# Minibinder mutants against the probable Fe(2+)-trafficking protein

The target is the probable Fe(2+)-trafficking protein of Neisseria meningitidis serogroup C / serotype 2a.

Target sequence: MARMVFCVKLNKEAEGMKFPPLPNELGKRIFENVSQEAWAAWTRHQTMLINENRLSLADPRAREYLAQQMEQYFFGDGADAVQGYVPQ

Starting binder: SLRPLFVFVFEPGVEKERIIKFVKEALKELNNEEIVKEIERQIRESGDPVIIRLKAEDDEEEDLIEDVARLMYEQSEKTGEVNYDIYITLVN

Predicted complex (target, then binder):
């Protein structure tokens, strides 16, 4: 029987992930609160971020950026574009 | 079609031999010498931080790589010896 979670991204009960996606506190938080479906959507979003911004995973700044984006994607109110945009 | 690429980024400054030992212990129950040898090769060829990239070419490989990720997570939780982050991207 698949483990169910209340997915904060989908705002409904859905099938959870099989194990935490990261061996850290954020990964545990995702495991408890994010469905497999929402994780797959993040995977697609992360791919877009890497490609559009030409990120290198060898670069610690890129990894920090992706970690911030992941936390905002699941648990935050603002997207990167909103936070970084200052209209004149 | 797009398939996942699993990227493991280890904590900077960790000796390669410690990472190799961690991986071999984590994956011993997998009984897959080929993937262990490939991972070891990537570790030895990597700079700092050590980065491992595992690309699935079909569903069977995707299941195998997911098992690798699970077993490494379990080893990290059990021992606390080696820290890393995982990034999953979709590639052709």
């Amino acid at each position: 029987m698949a483990r169910m979670v209340f997915c904060v991204k989908l705002n409904k009960e859905a099938e959870g992930m099989k194990f935490p996606p990261l061996p850290n506190e954020l990964g545990k938080r995702i495991f408890e609160n994010v469905s497999q479906e929402a994780w797959a959507a993040w995977t697609r979003h992360q791919t877009m971020l890497i490609n559009e911004n030409r990120l290198s995973l060898a670069d610690p700044r890129a990894r920090e950026y992706l970690a911030q984006q992941m936390e905002q994607y699941f648990f935050g109110d603002g997207a990167d574009a909103v936070q970084g945009y200052v209209p004149q | 079609s797009l398939r996942p690429l699993f990227v493991f980024v280890f904590e900077p400054g960790v000796e390669k031999e410690r990472i190799i030992k961690f991986v071999k212990e984590a994956l011993k129950e997998l009984n897959n010498e080929e993937i262990v040898k490939e991972i070891e090769r990537q570790i030895r060829e990597s700079g700092d931080p050590v980065i491992i990239r595992l690309k699935a070419e079909d569903d069977e490989e995707e299941d195998l790589i997911e098992d690798v990720a699970r077993l490494m997570y379990e080893q990290s939780e059990k021992t606390g010896e080696v820290n890393y982050d995982i990034y999953i991207t979709l590639v052709n």

All structures here are computed models, so every outcome drawn from them is a prediction rather than a measurement.

## 1. Y73D, E77Y, Y87W

On binder helix 3, Tyr73 lies against the target's Phe19, Pro20, Leu22 and Pro23 loop, and Glu77 forms a salt bridge with target Lys28. Tyr87, on binder strand 3, contacts target Leu57, Arg63 and Leu66. Replacing all three seems to hurt predicted binding badly.

The mutant cannot be placed reliably on the target, so its contacts are unknown. A charged aspartate facing a nonpolar loop is one plausible cost, though the three effects cannot be separated. The starting design remains the running best.

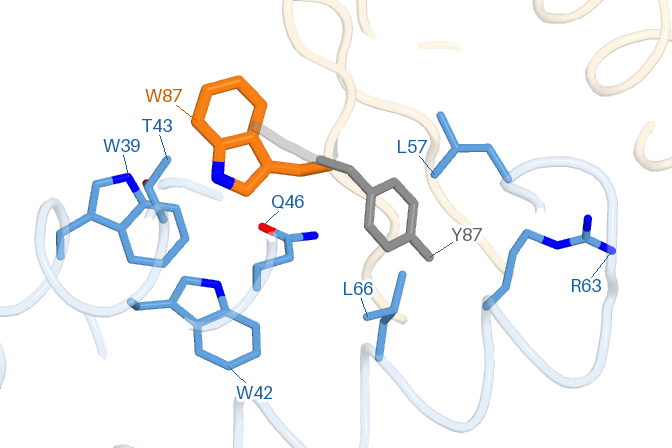
Y87W among target residues including Leu57, Arg63 and Leu66, with the old side chain gray, the new one orange and the target's residues blue. Throughout, dashed lines are the polar contacts of just the one model drawn; the discussion ignores those that don't recur across predictions.

## 2. S76I, L90Q

Binder Ser76, on helix 3, only grazes target Pro23. Leu90, on strand 3, rests against target Thr43 and Arg44 and makes a backbone hydrogen bond to Thr47. With both replacements in place, the binder is predicted to underperform the running best by a wide margin.

Ile76 sits against target Pro23, while Gln90 hydrogen-bonds to target Thr43 and keeps the backbone bond. These contacts do not explain the drop, but the loss of binder Glu77's salt bridge to target Lys28 may contribute. Neither replacement is kept.

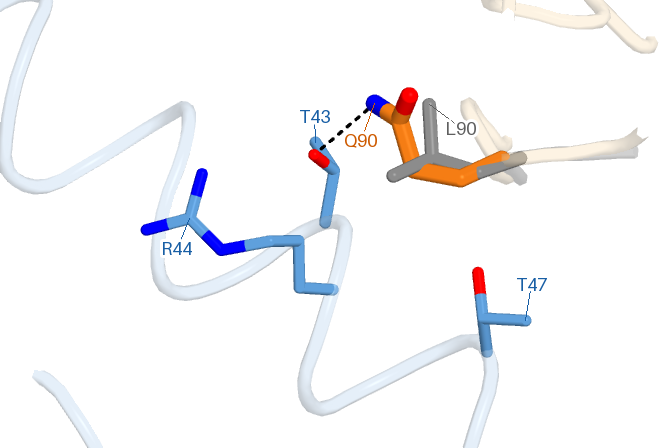
L90Q beside target Thr43, Arg44 and Thr47.

## 3. A69G, Y73I, T89L

On binder helix 3, Ala69 touches target Phe19 and Tyr73 covers the same loop. Thr89, on strand 3, just reaches target Thr43, Gln46, Thr47 and Ile50. Consider these three replacements, which together tend to worsen modelled binding.

Leu89 gains contact with target Ile50, but Gly69 nearly loses target Phe19, and Ile73 holds only Phe19 and Pro23 of the loop. The salt bridge to target Lys28 disappears again. Thinner coverage of the loop is a likely cost, and glycine may also loosen the helix. The mutant is dropped.

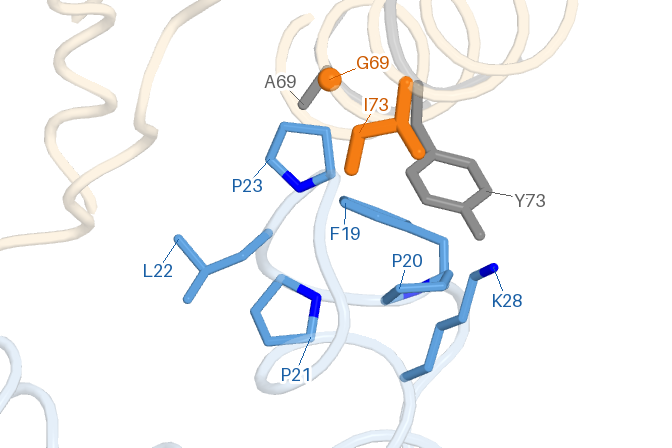
Y73I and A69G with the target's Phe19 to Pro23 loop and Lys28.

## 4. R70E, Y87F, T89I

Binder Arg70, on helix 3, leans on target Phe19. On strand 3, Tyr87 meets target Leu57, Arg63 and Leu66, while Thr89 makes only glancing contacts. Benchmarked against the running best, this mutant ranks slightly higher for predicted binding.

Glu70 and Phe87 keep their predecessors' partners, suggesting that the tyrosine hydroxyl is dispensable. Ile89 now settles against target Thr47 and Ile50. That added nonpolar contact could explain the gain, although it is not tested alone. All three replacements are carried forward.

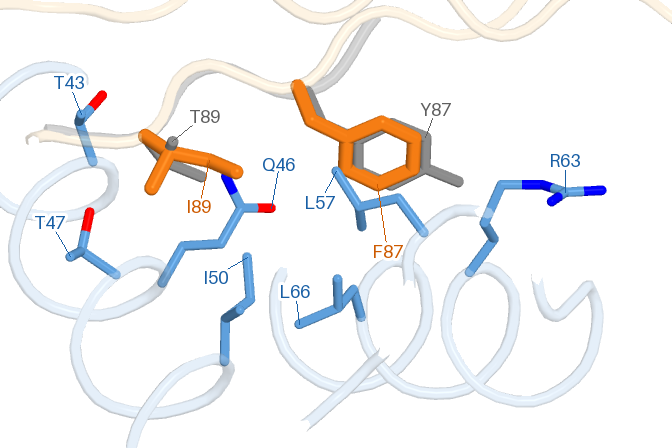
Y87F and T89I with target Thr47, Ile50, Leu57, Arg63 and Leu66.

## 5. V36L, Y84F, L90F

Binder Val36, on helix 2, has no lasting contact with the target. On strand 3, Tyr84 touches target Pro23, and Leu90 touches target Thr43, Arg44 and Thr47. The combined change seems to hurt greatly in the prediction.

Leu36 stays off the interface, Phe90 retains the leucine's contacts, and Phe84 almost leaves target Pro23. Binder Glu66 gains target Lys18 and Phe19, and binder Asn83 gains Pro23. However, binder Glu70, Tyr73 and Glu77 lose target Phe19, Pro23 and Lys28, respectively. This suggests an unfavorable shift of helix 3 along the loop, with no single replacement clearly responsible. The running best stands.

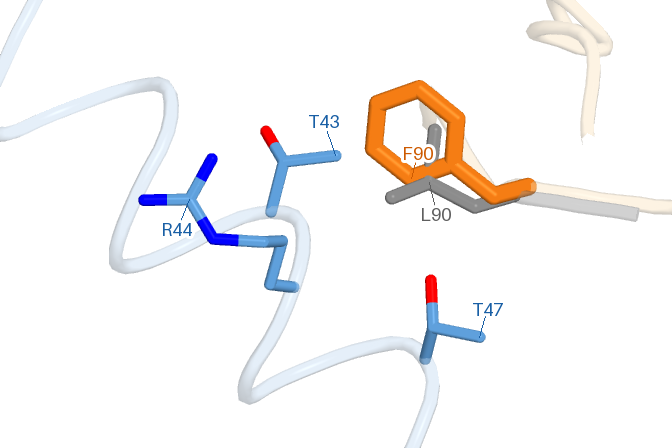
L90F beside target Thr43, Arg44 and Thr47.

## 6. A69W

Binder Ala69 offers only a methyl group to target Phe19. With A69W in place, the binder is predicted to outperform the running best by a large margin.

Trp69 reaches target Phe19, Pro21 and Trp39 and hydrogen-bonds to the Pro21 backbone. Binder Ile86 also gains contact with target Leu22. As the only replacement, A69W earns the credit, probably because the indole fills a nonpolar space that alanine leaves open. It is carried forward.

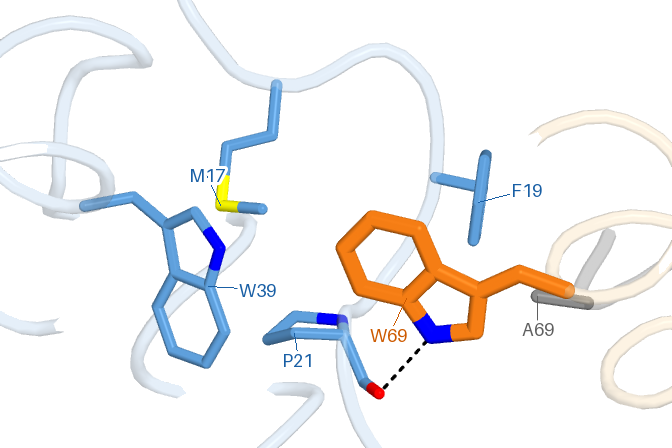
A69W among target Met17, Phe19, Pro21 and Trp39.

## 7. I51V, W69L

Binder Ile51, on strand 2, touches target Ala58, while Trp69 spans target Phe19, Pro21 and Trp39. Consider this pair of smaller side chains, which tends to leave predicted binding about where it is.

Val51 scarcely reaches target Ala58, and Leu69 keeps only target Phe19. Binder Ile89 gains target Leu57, while Ile86 loses target Leu22 and Glu70 loses a salt bridge to target Lys18. The contacts do not explain the tie. It suggests that nonpolar bulk beyond alanine matters more at position 69 than the indole's hydrogen bond. The running best keeps Ile51 and Trp69.

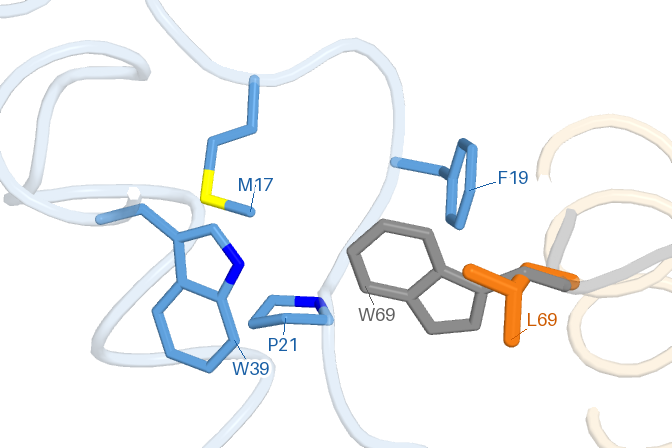
W69L among target Met17, Phe19, Pro21 and Trp39.

## 8. E66L, F87L

Binder Glu66, on helix 3, brushes target Phe19, and binder Phe87 lies against target Leu57, Arg63 and Leu66. Benchmarked against the running best, the mutant ranks lower for computed binding.

Leu66 of the binder remains marginal, and Leu87 no longer reaches target Arg63. Binder Ile89 trades target Thr47 for Leu57. A likely reading is that an aromatic ring at position 87 spans this patch better than leucine, though E66L may share the cost. Both are discarded.

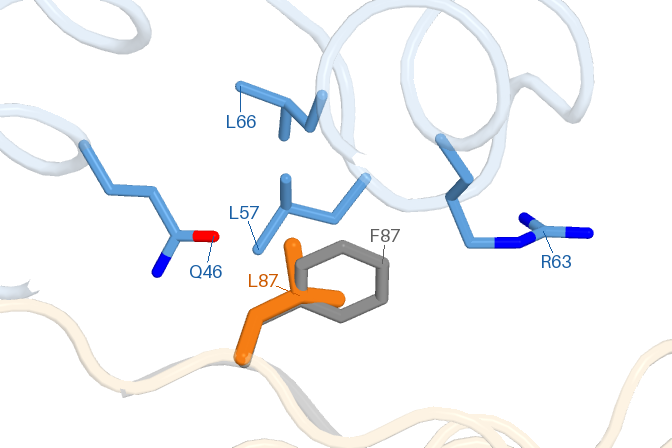
F87L with target Gln46, Leu57, Arg63 and Leu66.

## 9. V7K

Binder Val7, on strand 1, contacts target Leu57. The V7K change seems to do almost nothing to predicted binding.

Lys7 still touches target Leu57, presumably through the hydrocarbon part of its side chain. Binder Pro49 gains target Ala58, while binder Tyr73 and Ile89 lose target Phe19 and Thr47, respectively. The position appears tolerant, and Val7 stays.

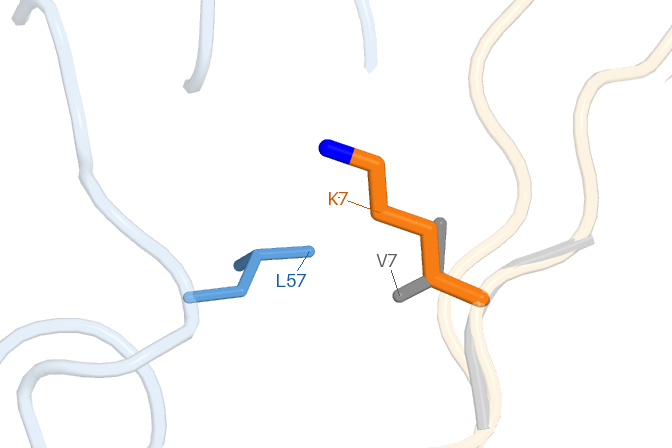
V7K next to target Leu57.

## 10. Q75Y, I86V

Binder Gln75, on helix 3, makes no persistent target contact, and Ile86, on strand 3, rests on target Leu22. With Q75Y and I86V in place, the binder is expected to outperform the running best slightly.

Val86 keeps target Leu22, and Tyr75 remains off the interface, so the contacts offer no explanation for the small gain. Both replacements are carried forward.

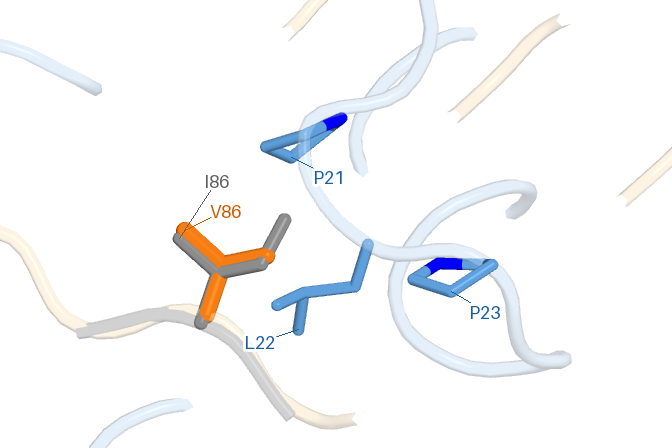
I86V beside target Pro21, Leu22 and Pro23.

## 11. V86L, I88Q, L90N

All three positions lie on binder strand 3. Val86 touches target Leu22, Ile88 touches target Thr43, and Leu90 touches target Thr43 and Arg44. The latter two binder residues also make backbone hydrogen bonds to target Gln46 and Thr47, respectively. Consider this triple replacement, which tends to leave modelled binding alone.

Leu86 makes only light contact. Gln88 adds a hydrogen bond to target Trp39, Asn90 loses the leucine's packing, and both backbone bonds survive. Binder Trp69, Ser76 and Asp85 gain target Met17, Pro23 and Arg63, respectively, while binder Ile89 loses target Ile50. Gains may offset losses, with the backbone holding the strand in place. The running best is unchanged.

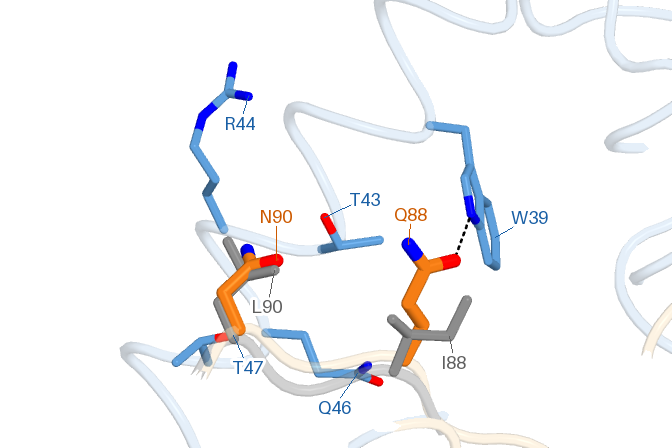
I88Q and L90N with target Trp39, Thr43, Arg44, Gln46 and Thr47.

## 12. P12E, E70R

Binder Pro12 sits in a loop without stable target contact. Binder Glu70 touches target Lys18 and Phe19 and forms a salt bridge with the lysine. Benchmarked against the running best, this mutant ranks about equally for predicted binding.

Glu12 forms a salt bridge with target Arg63. Arg70 keeps only target Phe19, which binder Tyr73 loses. One salt bridge may compensate for the other, or neither may matter much. The mutant is not kept.

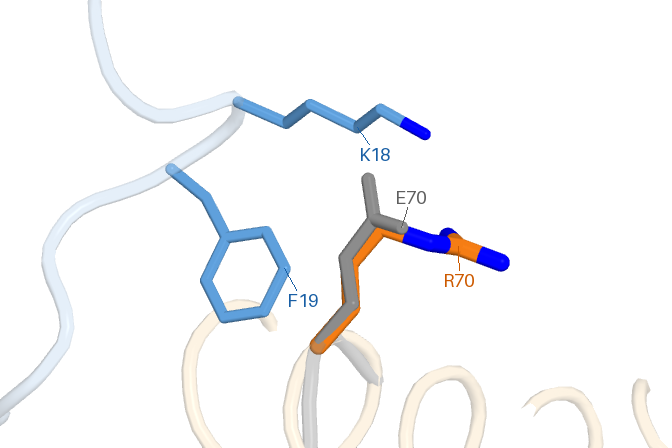
E70R beside target Lys18 and Phe19.

## 13. D85Q, L90Y

On binder strand 3, Asp85 skims target Asn24 and Arg63, while Leu90 lies against target Thr43 and Arg44. The paired change seems to hurt predicted binding a little.

Gln85 contacts and hydrogen-bonds to target Arg63, and Tyr90 preserves the leucine's contacts, including the backbone bond. Binder Glu70 loses its packing against target Lys18. These contacts give no clear cause for the dip, though neither mutant with a ring at position 90 shows a benefit. Both replacements are dropped.

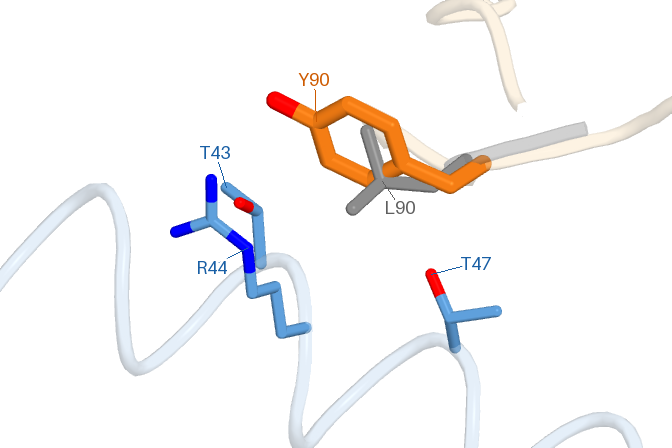
L90Y beside target Thr43, Arg44 and Thr47.

## 14. E70K

This replacement reverses the charge of binder Glu70, which pairs with target Lys18 and touches Phe19. With E70K in place, the binder is predicted to roughly match the running best.

Lys70 retains target Phe19 but gives up Lys18, and binder Tyr73 loses target Phe19. Since this replacement comes alone, the tie suggests that the Lys18 salt bridge adds little, perhaps because water competes for both charges. Glu70 stays.

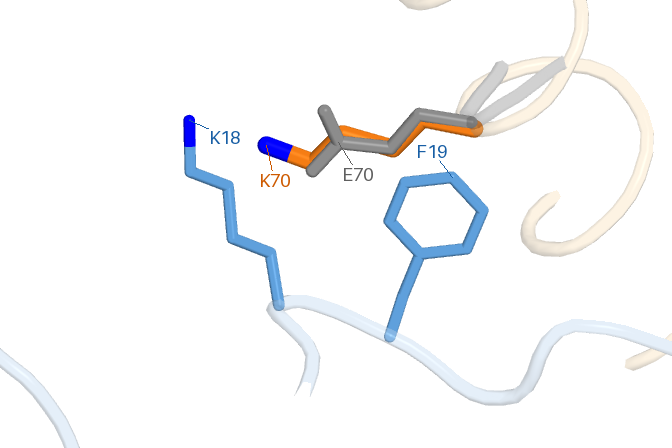
E70K beside target Lys18 and Phe19.

## The overall best design

Mutant 10 is the overall best, carrying A69W, R70E, Q75Y, I86V, Y87F and T89I. Its predicted binding is far better than the starting design's, and its interface is modelled with confidence.

Final binder: SLRPLFVFVFEPGVEKERIIKFVKEALKELNNEEIVKEIERQIRESGDPVIIRLKAEDDEEEDLIEDVWELMYEYSEKTGEVNYDVFIILVN

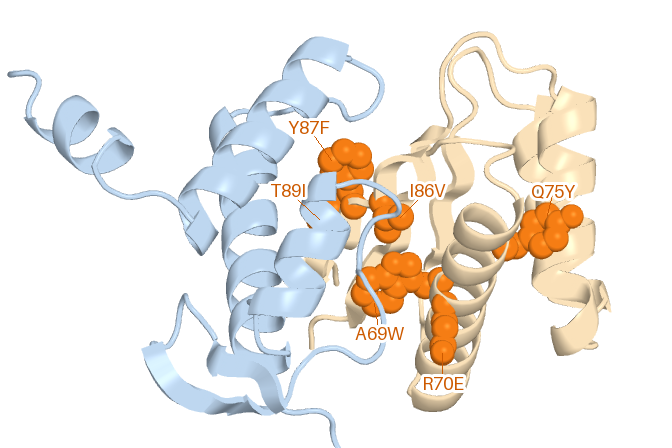
The final complex, with the target pale blue, the binder pale orange and side chains that differ from the start as orange spheres.

## What this target wants from a binder

The predictions favor broad nonpolar coverage of the target's Phe19 to Pro23 loop by binder helix 3. The clearest gain comes from tryptophan at position 69, although a mutant with leucine there does about as well. They also favor keeping binder Tyr73 and Tyr84 on that loop and Glu77 opposite target Lys28. Every mutant that loses this salt bridge fares worse, but each carries several replacements.

Binder strand 3 carries the other main part of the interface. The favored design has phenylalanine at 87 against target Leu57, Arg63 and Leu66, isoleucine at 89 against target Thr47 and Ile50, and valine at 86 against target Leu22. Positions 88 and 90 supply backbone hydrogen bonds to target Gln46 and Thr47, and they accept polar side chains in at least one combination.

On the evidence of combined replacements, the predictions discourage glycine at binder position 69, loss of the aromatic ring at 73 or 87, and glutamine or a ring at 90. The charge changes tried at binder positions 7 and 70 make little computed difference.